The target is protein DsrB from Rouxiella badensis.

Target sequence: MGQIMKVNDLVTVKTDGGVRREGTVLEVETFYEGVMYLVALEDYPAGIWFFNESQSKDGTFVEPRDA

Starting nanobody, numbered sequentially along the chain: QVQLVESGGGLVQAGGSLRLSCAVSGRTSSVGAVGWFRQAPGKEREFVAGILWDGGLTYVADSAKGRFTISRDNAKNSVYLQMDSLKPEDTALYYCAASSLLLLGGLGRAAFYDYWGQGTQVTVSS

Structure prediction before any mutation:
């Protein structure tokens, strides 16, 4: 079980660009299978949803920024 | 309501390529993201790739990264999955699905998608 981030935390998110993008957590939704984060990015200030599965298979999508 | 129709599946030899299309119609203003899923016999359905409806960001699952590309034609309400370097283990029924949410990464949960196509079969022979 990884660390659960909170609203207003600074994070990085995994995308196809090869470089994780910086963002800010706007919402957190917890499910049995993992944690879903709404993350504001520079070009998406209202946020994009990402899901960190409890049993990761594609790595961790949302991580603390200084990780 | 939103309707999705897949096309472009077929039989192809290993190493070959296919391009799947997902035609999206109806109330497309309510679509936030489109994803491709696949299900092989005896296996769980798995996420393959996703794209935000505005075409800005994509994600391709690690199992297909570097081989598959997802895209959207800005002039059309279609989403494409270009599949290159196909392997026998890519054999599956491929579905496109739409969500009202802007969803991108880690979205192997079918429950996050509101609308589904009927699927198109891809068969890769060795």
């Amino acid at each position: 079980m990884g660390q659960i981030m909170k609203v207003n935390d600074l994070v990085t998110v995994k995308t196809d660009g090869g470089v994780r993008r910086e963002g800010t957590v706007l919402e957190v939704e917890t499910f049995y299978e993992g944690v879903m984060y709404l993350v504001a990015l520079e070009d998406y200030p209202a946020g994009i949803w990402f899901f960190n599965e409890s049993q990761s298979k594609d790595g961790t999508f949302v991580e603390p920024r200084d990780a | 309501q939103v309707q999705l129709v897949e096309s472009g599946g077929g039989l192809v030899q290993a190493g070959g390529s296919l391009r799947l299309s997902c035609a999206v119609s109806g109330r497309t203003s309510s679509v936030g993201a489109v994803g491709w899923f696949r299900q092989a016999p005896g296996k769980e359905r798995e996420f393959v790739a996703g794209i935000l409806w505005d075409g800005g960001l994509t994600y391709v699952a690690d199992s297909a990264k570097g081989r598959f590309t997802i895209s959207r034609d800005n002039a059309k309400n279609s989403v494409y999955l270009q599949m290159d370097s196909l392997k026998p283990e890519d054999t599956a029924l491929y579905y496109c699905a739409a969500s009202s949410l802007l969803l991108l990464g880690g979205l192997g949960r079918a429950a996050f998608y509101d609308y589904w196509g009927q699927g198109t079969q891809v068969t890769v022979s060795s």

All structures and binding effects described here are computed predictions, with no measurement behind them.

The first variant changes L to V at position 104, in the binder's CDR3, and ranks about level with the starting sequence. L104 rests against target F50 and forms a backbone hydrogen bond with target W49, whereas the shorter valine only grazes I48 and W49. The reduced contact carries no clear cost, which the contacts themselves do not explain. The parent sequence is kept.

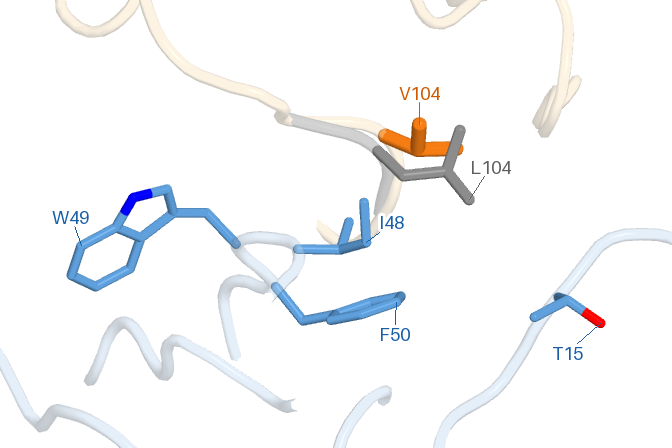
L to V at position 104, with the old side chain in gray, the new one in orange and target T15, I48, W49 and F50 in blue. Throughout, dashed lines are the polar contacts of just the one model drawn; some don't hold up in repeat predictions, and the text doesn't count them.

Substituting D to R at position 54, in CDR2, is predicted to impair binding. D54 lies against target Y44 and hydrogen-bonds to it. The variant has no reliable modelled placement, so the new contacts are unknown, but a long, positive side chain may be a poor replacement for a short hydrogen-bond acceptor here. D54 stays.

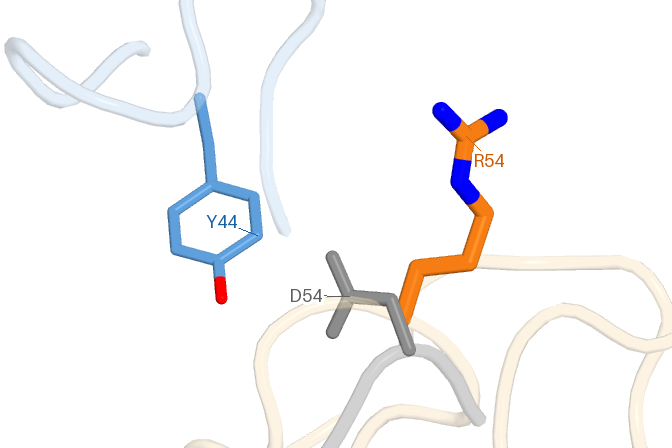
D to R at position 54, shown with target Y44.

A variant combining L to Y at position 52, L to A at position 101 and G to R at position 105 ranks far lower. In the parent sequence, L52 in CDR2 touches target Y44 and I48, while in CDR3, L101 leans on target W49 and G105 makes a backbone hydrogen bond with target F51. Added bulk at 52 or 105 and lost hydrophobic surface at 101 are all possible causes, but the variant's position on the target is too uncertain to say more. None is retained.

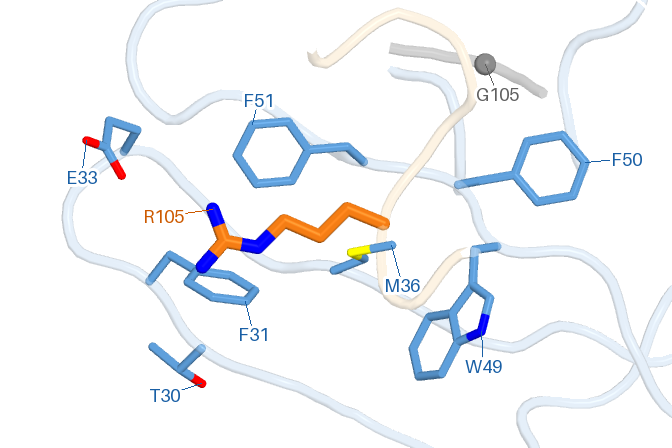
G to R at position 105, with the variant laid onto the earlier design's pose near target F31, E33, M36, W49 and F51.

Together, L to W at position 52, L to I at position 102 and R to Y at position 109 are predicted to diminish binding sharply. Besides the contacts of L52, the parent sequence has a backbone bond from L102 to target W49, and its R109 lies on target F51 and forms a salt bridge with target E33. Tyrosine cannot make that salt bridge, and tryptophan may crowd the space beside target Y44. With no dependable model of the complex, these remain guesses. The variant is dropped.

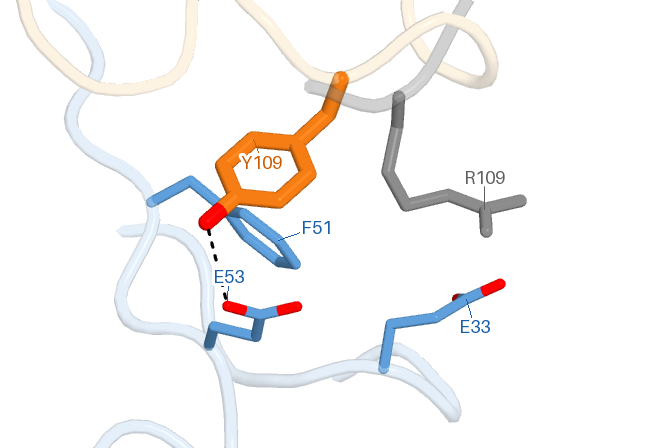
R to Y at position 109, shown with target E33, F51 and E53.

With L to Q at position 57 and T to N at position 58, both in CDR2, the binder ranks lower. Its L57 originally sits against target Y44, and its T58 hydrogen-bonds to target D16. A polar glutamine may cover the aromatic ring less favorably than leucine, though the variant cannot be placed with confidence and either substitution could be responsible. Neither is kept.

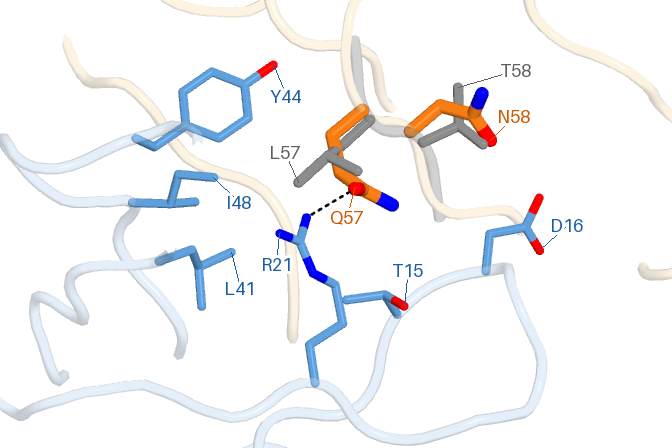
L to Q at position 57 and T to N at position 58, near target D16, Y44 and I48.

The next variant carries L to Q at position 57, L to N at position 103 and G to R at position 106, and is predicted to impair binding severely. It puts polar amides in place of leucines that touch target Y44 and W49, and adds a large charged group where G106 skims target F51 and F61. Poorer hydrophobic contact is a plausible cause, but the modelled arrangement is again unreliable. The parent sequence stands.

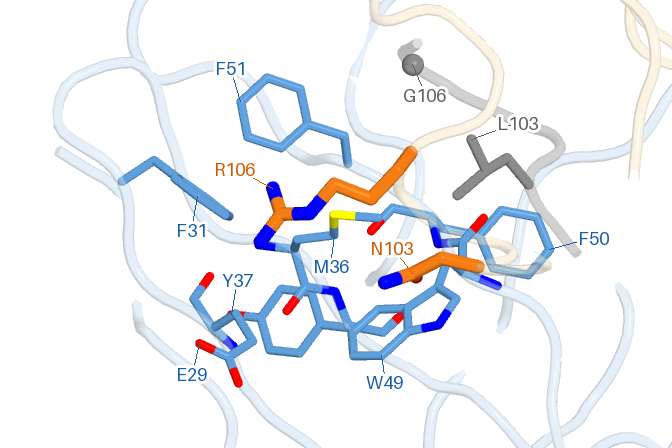
L to N at position 103 and G to R at position 106, with the variant laid onto the earlier design's pose near target M36, W49, F50 and F51.

Changing L to K at position 102 and G to H at position 108, both in CDR3, is predicted to boost binding. K102 keeps the backbone bond to target W49, an interaction that needs no particular side chain. G108 has no stable contact, while H108 hydrogen-bonds to target E53 and meets target F61, as suits a ring that is both polar and aromatic.

Elsewhere, binder L103 reaches target M36, G105 gains a backbone bond to target W49, and R109 forms a salt bridge with target E53. Binder Y59 loses its contact with target K14 and its hydrogen bonds to target D16 and D58. The histidine is the more visible addition, but the two substitutions are not tested separately. Both enter the parent sequence.

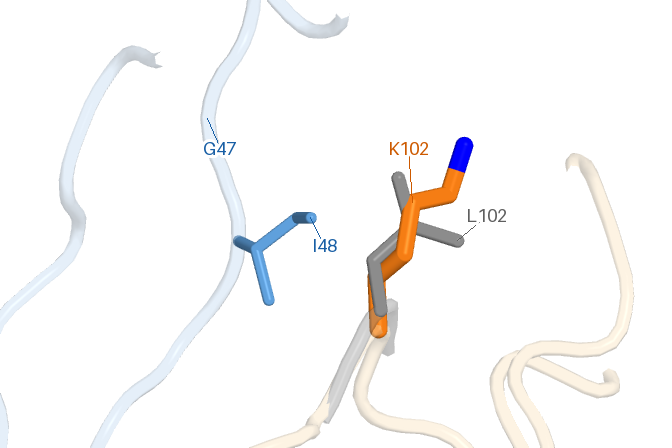
L to K at position 102, shown with target G47 and I48.

A variant with L to M at position 103 and L to G at position 104 ranks much lower. M103 touches target M36 and W49 just as leucine does. G104 keeps the backbone bond to W49 but gives up the contacts with target T15 and F50, and binder Y59 comes away from target F61. Removing the hydrophobic side chain and loosening the loop may account for the drop, although methionine could contribute. Both leucines stay.

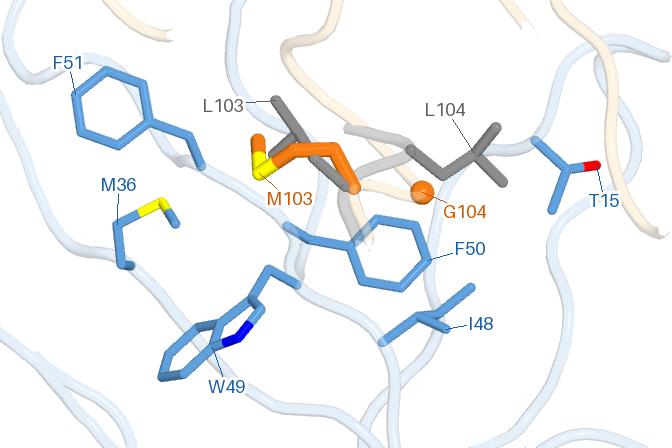
L to G at position 104 and L to M at position 103, near target T15, M36, W49 and F50.

Three CDR3 substitutions, G to D at position 106, L to G at position 107 and R to P at position 109, together rank higher. D106 settles against target F61, which glycine only brushes, and G107 lightly touches target F51 and E53 where leucine has no lasting contact. P109 gives up the salt bridge to E53 and rests on target E33 and F51.

Binder Y59 regains its contact with target K14, now with a hydrogen bond, and its backbone bond to target D16. Meanwhile G105 loses its backbone bonds to target W49 and F51, and L103 leaves target M36. A flexible glycine near a rigid proline may let the loop take a better-fitting shape. All three are carried forward.

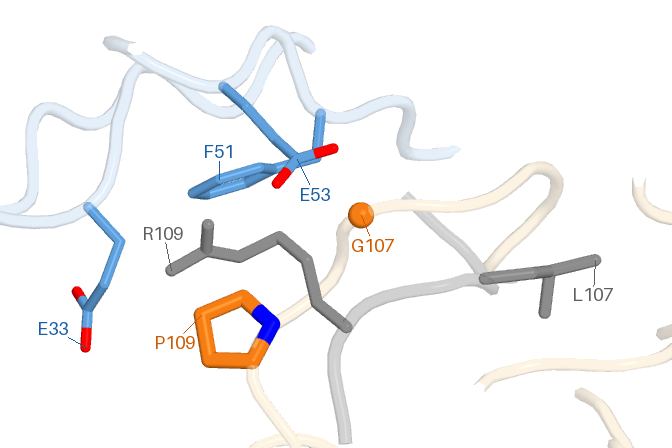
R to P at position 109 and L to G at position 107, with the old binder laid onto the new pose near target E33, F51 and E53.

Substituting F to L at position 112, in CDR3, leaves predicted binding essentially unchanged. F112 spans target F31, M36 and F51, whereas leucine reaches only M36, and binder P109 also slips off target E33. The aromatic contacts therefore seem dispensable as long as a hydrophobic side chain remains. The parent sequence keeps F112.

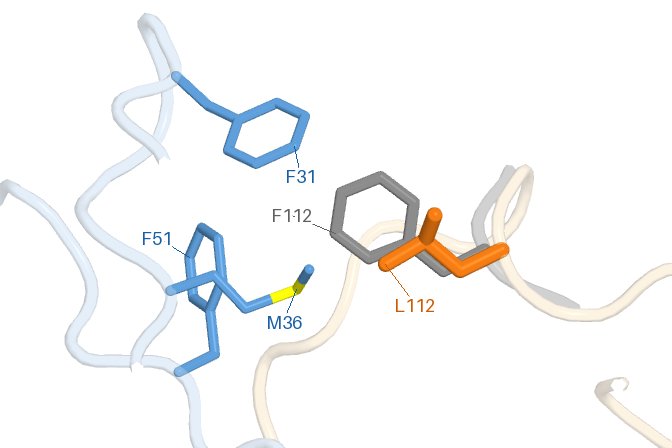
F to L at position 112, shown with target F31, M36 and F51.

L to F at position 103 is predicted to diminish binding greatly. Leucine contacts target W49, and phenylalanine extends to M36, F50 and F51 as well, while binder T58 gains a backbone bond to target D16. However, binder H108, which in the current parent sequence lies against target M36 and W49 and hydrogen-bonds to the W49 backbone, loses those interactions. The larger ring probably competes with the histidine for the same space, so touching more of the target does not help. L103 is retained.

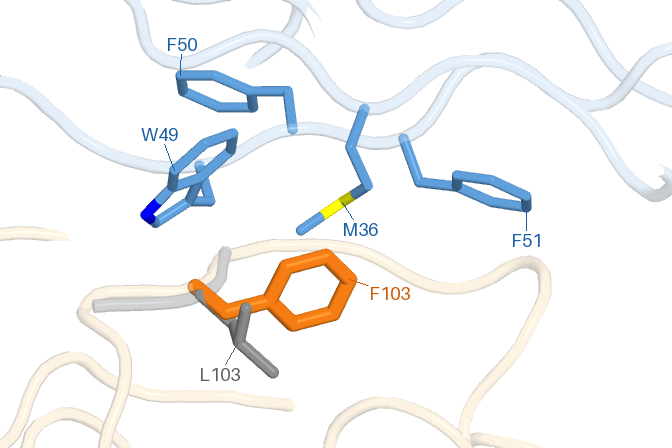
L to F at position 103, shown with target M36, W49, F50 and F51.

Reverting P to R at position 109 ranks lower. Proline sits against target E33 and F51, but arginine only skims F51 and recovers neither of its earlier salt bridges. Binder H108 again loses its hold on target M36 and W49. A new salt bridge from binder E46 to target K57 and hydrogen bonds from binder Y59 and D62 to target D58 do not compensate. This single substitution suggests that proline itself matters, perhaps by positioning the neighboring histidine, and P109 stays.

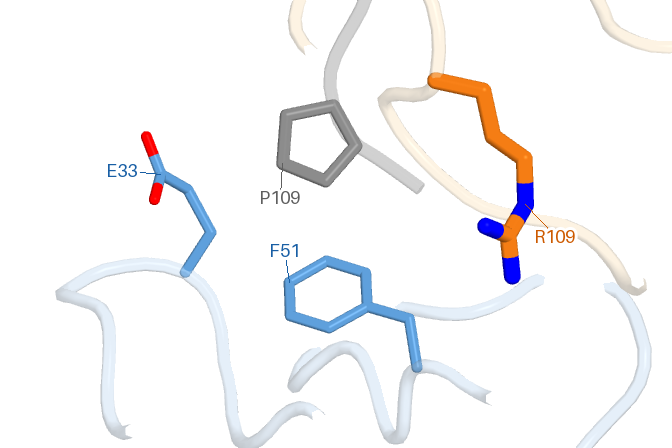
P to R at position 109, shown with target E33 and F51.

Combining G to N at position 55, L to Y at position 104 and D to L at position 106 is predicted to impair binding substantially. In CDR2, N55 touches and hydrogen-bonds to target Y44, replacing the backbone bond made by glycine. Y104 keeps leucine's interactions and adds contact with target T15 and a hydrogen bond to the target D16 backbone, while L106 meets target F61 as aspartate does. Yet binder L52 and L57 both leave Y44, and T58 loses its bond to D16. Disturbance of CDR2 may outweigh the gains, though no single substitution can be blamed. All are discarded.

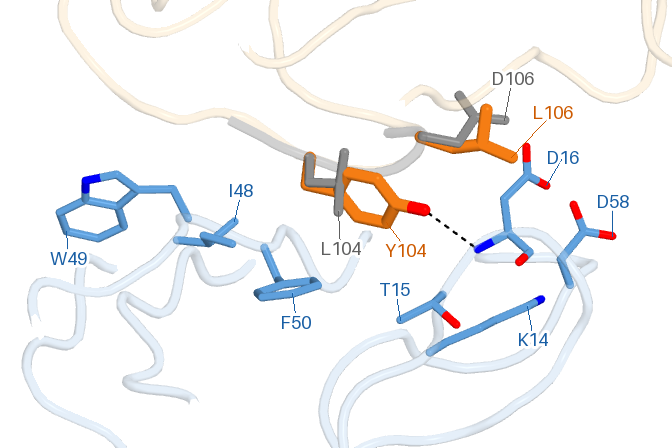
L to Y at position 104 and D to L at position 106, near target K14, T15, D16, W49 and F50.

The binder ranks far lower with L to I at position 52 and G to V at position 105. I52 preserves the contacts with target Y44 and I48, and binder L57 gains a backbone bond to Y44. V105 presses on target F51, whereas glycine just grazes target F61. Binder H108 loses its contact with target M36 and its bond to the W49 backbone, and binder Y59 no longer lies against target D16. A branched side chain at 105 may distort CDR3, but isoleucine is not ruled out. The parent sequence is unchanged.

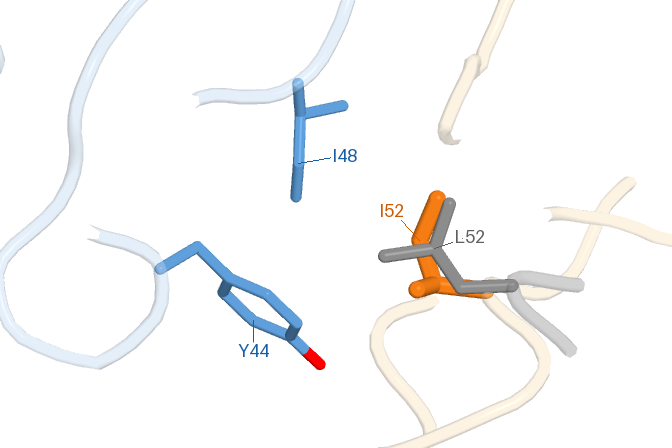
L to I at position 52, shown with target Y44 and I48.

A variant with only P to A at position 109 is predicted to diminish binding strongly. Alanine replaces proline's contacts at target E33 and F51 with faint ones at F51 and E53. Binder L103 gains target M36, while H108 abandons M36 and W49 and hydrogen-bonds to E53 instead. Since a small side chain and a long one both dislodge the histidine, proline's constraint on the backbone is the likely advantage. P109 remains.

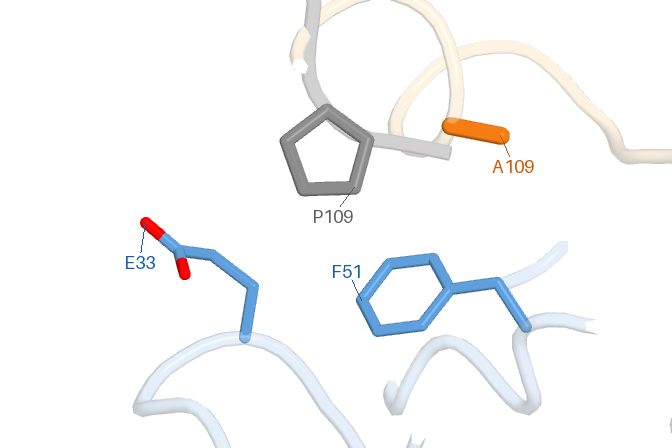
P to A at position 109, shown with target E33 and F51.

G to K at position 56, L to M at position 57 and L to N at position 103 jointly rank much lower. In CDR2, K56 is as marginal to target Y44 as glycine, and M57 extends from Y44 to target L41 and I48. N103 still touches target W49, but CDR3 loosens: L104 leaves target F50, F112 leaves target F51, and H108 loses its bond to the W49 backbone. A polar amide may sit poorly among these hydrophobic residues, although its effect is not isolated. None is adopted.

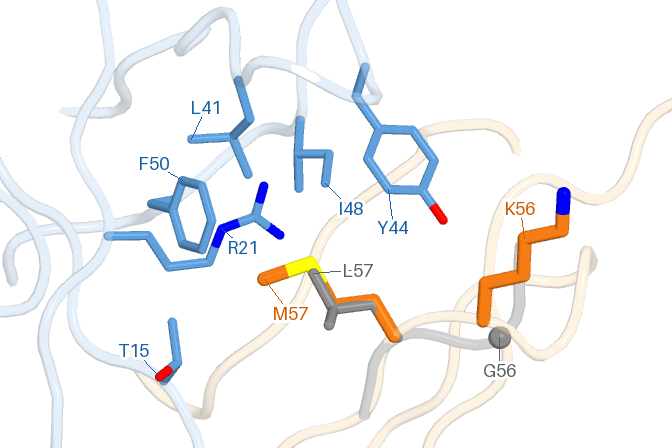
L to M at position 57 and G to K at position 56, near target L41, Y44 and I48.

Substituting L to F at position 104 is predicted to improve binding. Phenylalanine keeps the backbone bond to target W49 and the contact with F50, and also reaches target T15 and I48. Its broad, nonpolar ring appears to fill this site more completely, enough to offset the loss of hydrogen bonds from binder T58 and Y59 to target D16. F104 joins the parent sequence.

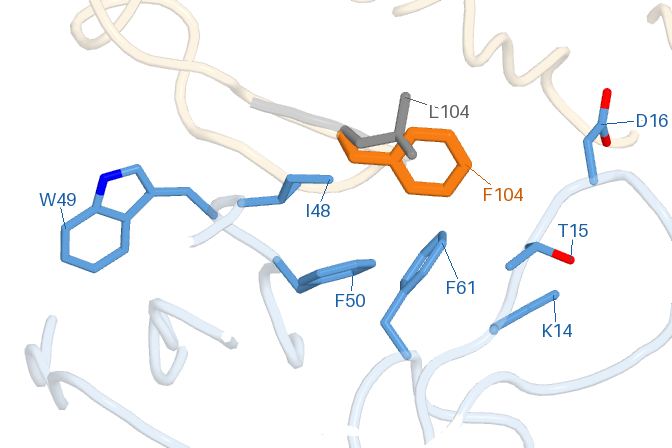
L to F at position 104, among target T15, I48, W49 and F50.

With F to N at position 104, the variant ranks far lower. Asparagine retains the backbone bond to target W49 and touches F50, but loses T15 and I48. Leucine and valine fare comparably to each other at this position despite their different contacts, so asparagine's polarity probably matters along with its size. F104 is kept.

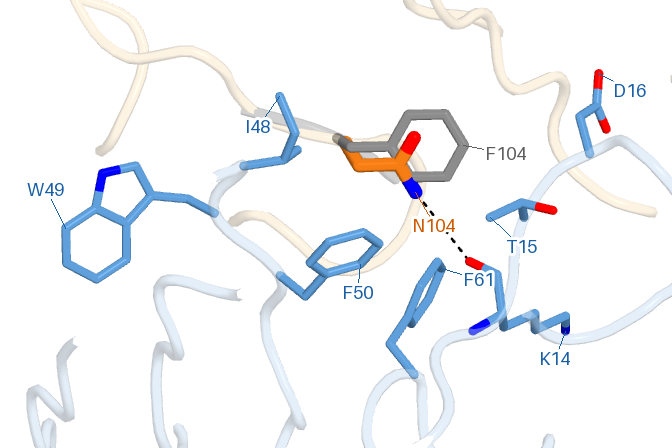
F to N at position 104, among target T15, I48, W49 and F50.

The best design carries K102, F104, D106, G107, H108 and P109. It ranks far higher than the starting nanobody, and its interface is predicted with confidence.

Final sequence: QVQLVESGGGLVQAGGSLRLSCAVSGRTSSVGAVGWFRQAPGKEREFVAGILWDGGLTYVADSAKGRFTISRDNAKNSVYLQMDSLKPEDTALYYCAASSLKLFGDGHPAAFYDYWGQGTQVTVSS

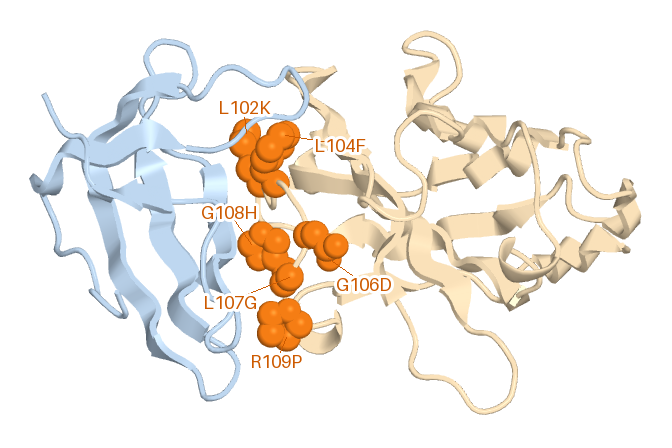
The whole final complex, with the target in pale blue, the binder in pale orange and side chains that differ from the start as orange spheres.

The predictions favor a CDR3 that runs along the target's strand at I48 to F51, with binder positions 102 and 104 making backbone hydrogen bonds to W49 and leucines at 101 and 103 lying against its ring. Position 104 needs a hydrophobic side chain, and phenylalanine does best of those tried. H108 covers target M36, W49, F50 and F51 and bonds to the W49 backbone, apparently held there by P109. Position 112 accepts phenylalanine or leucine. K102, D106 and G107 arrive only in combinations, so their individual value is unknown.

Outside CDR3, the favored binder keeps L52, G55 and L57 around target Y44, along with D54. Binder Y59 lies on target K14, D16 and F61, and the framework engages D16 through the V60 backbone and a K65 salt bridge.

The predictions argue against phenylalanine at 103, asparagine at 104, arginine at 54, and arginine or alanine in place of P109. Larger residues at 105, replacements for L52 and polar residues at 57 or 103 also rank lower, though only in combined variants. Extra contacts generally do not pay when they come with H108 pulled off W49 or CDR2 lifted from Y44.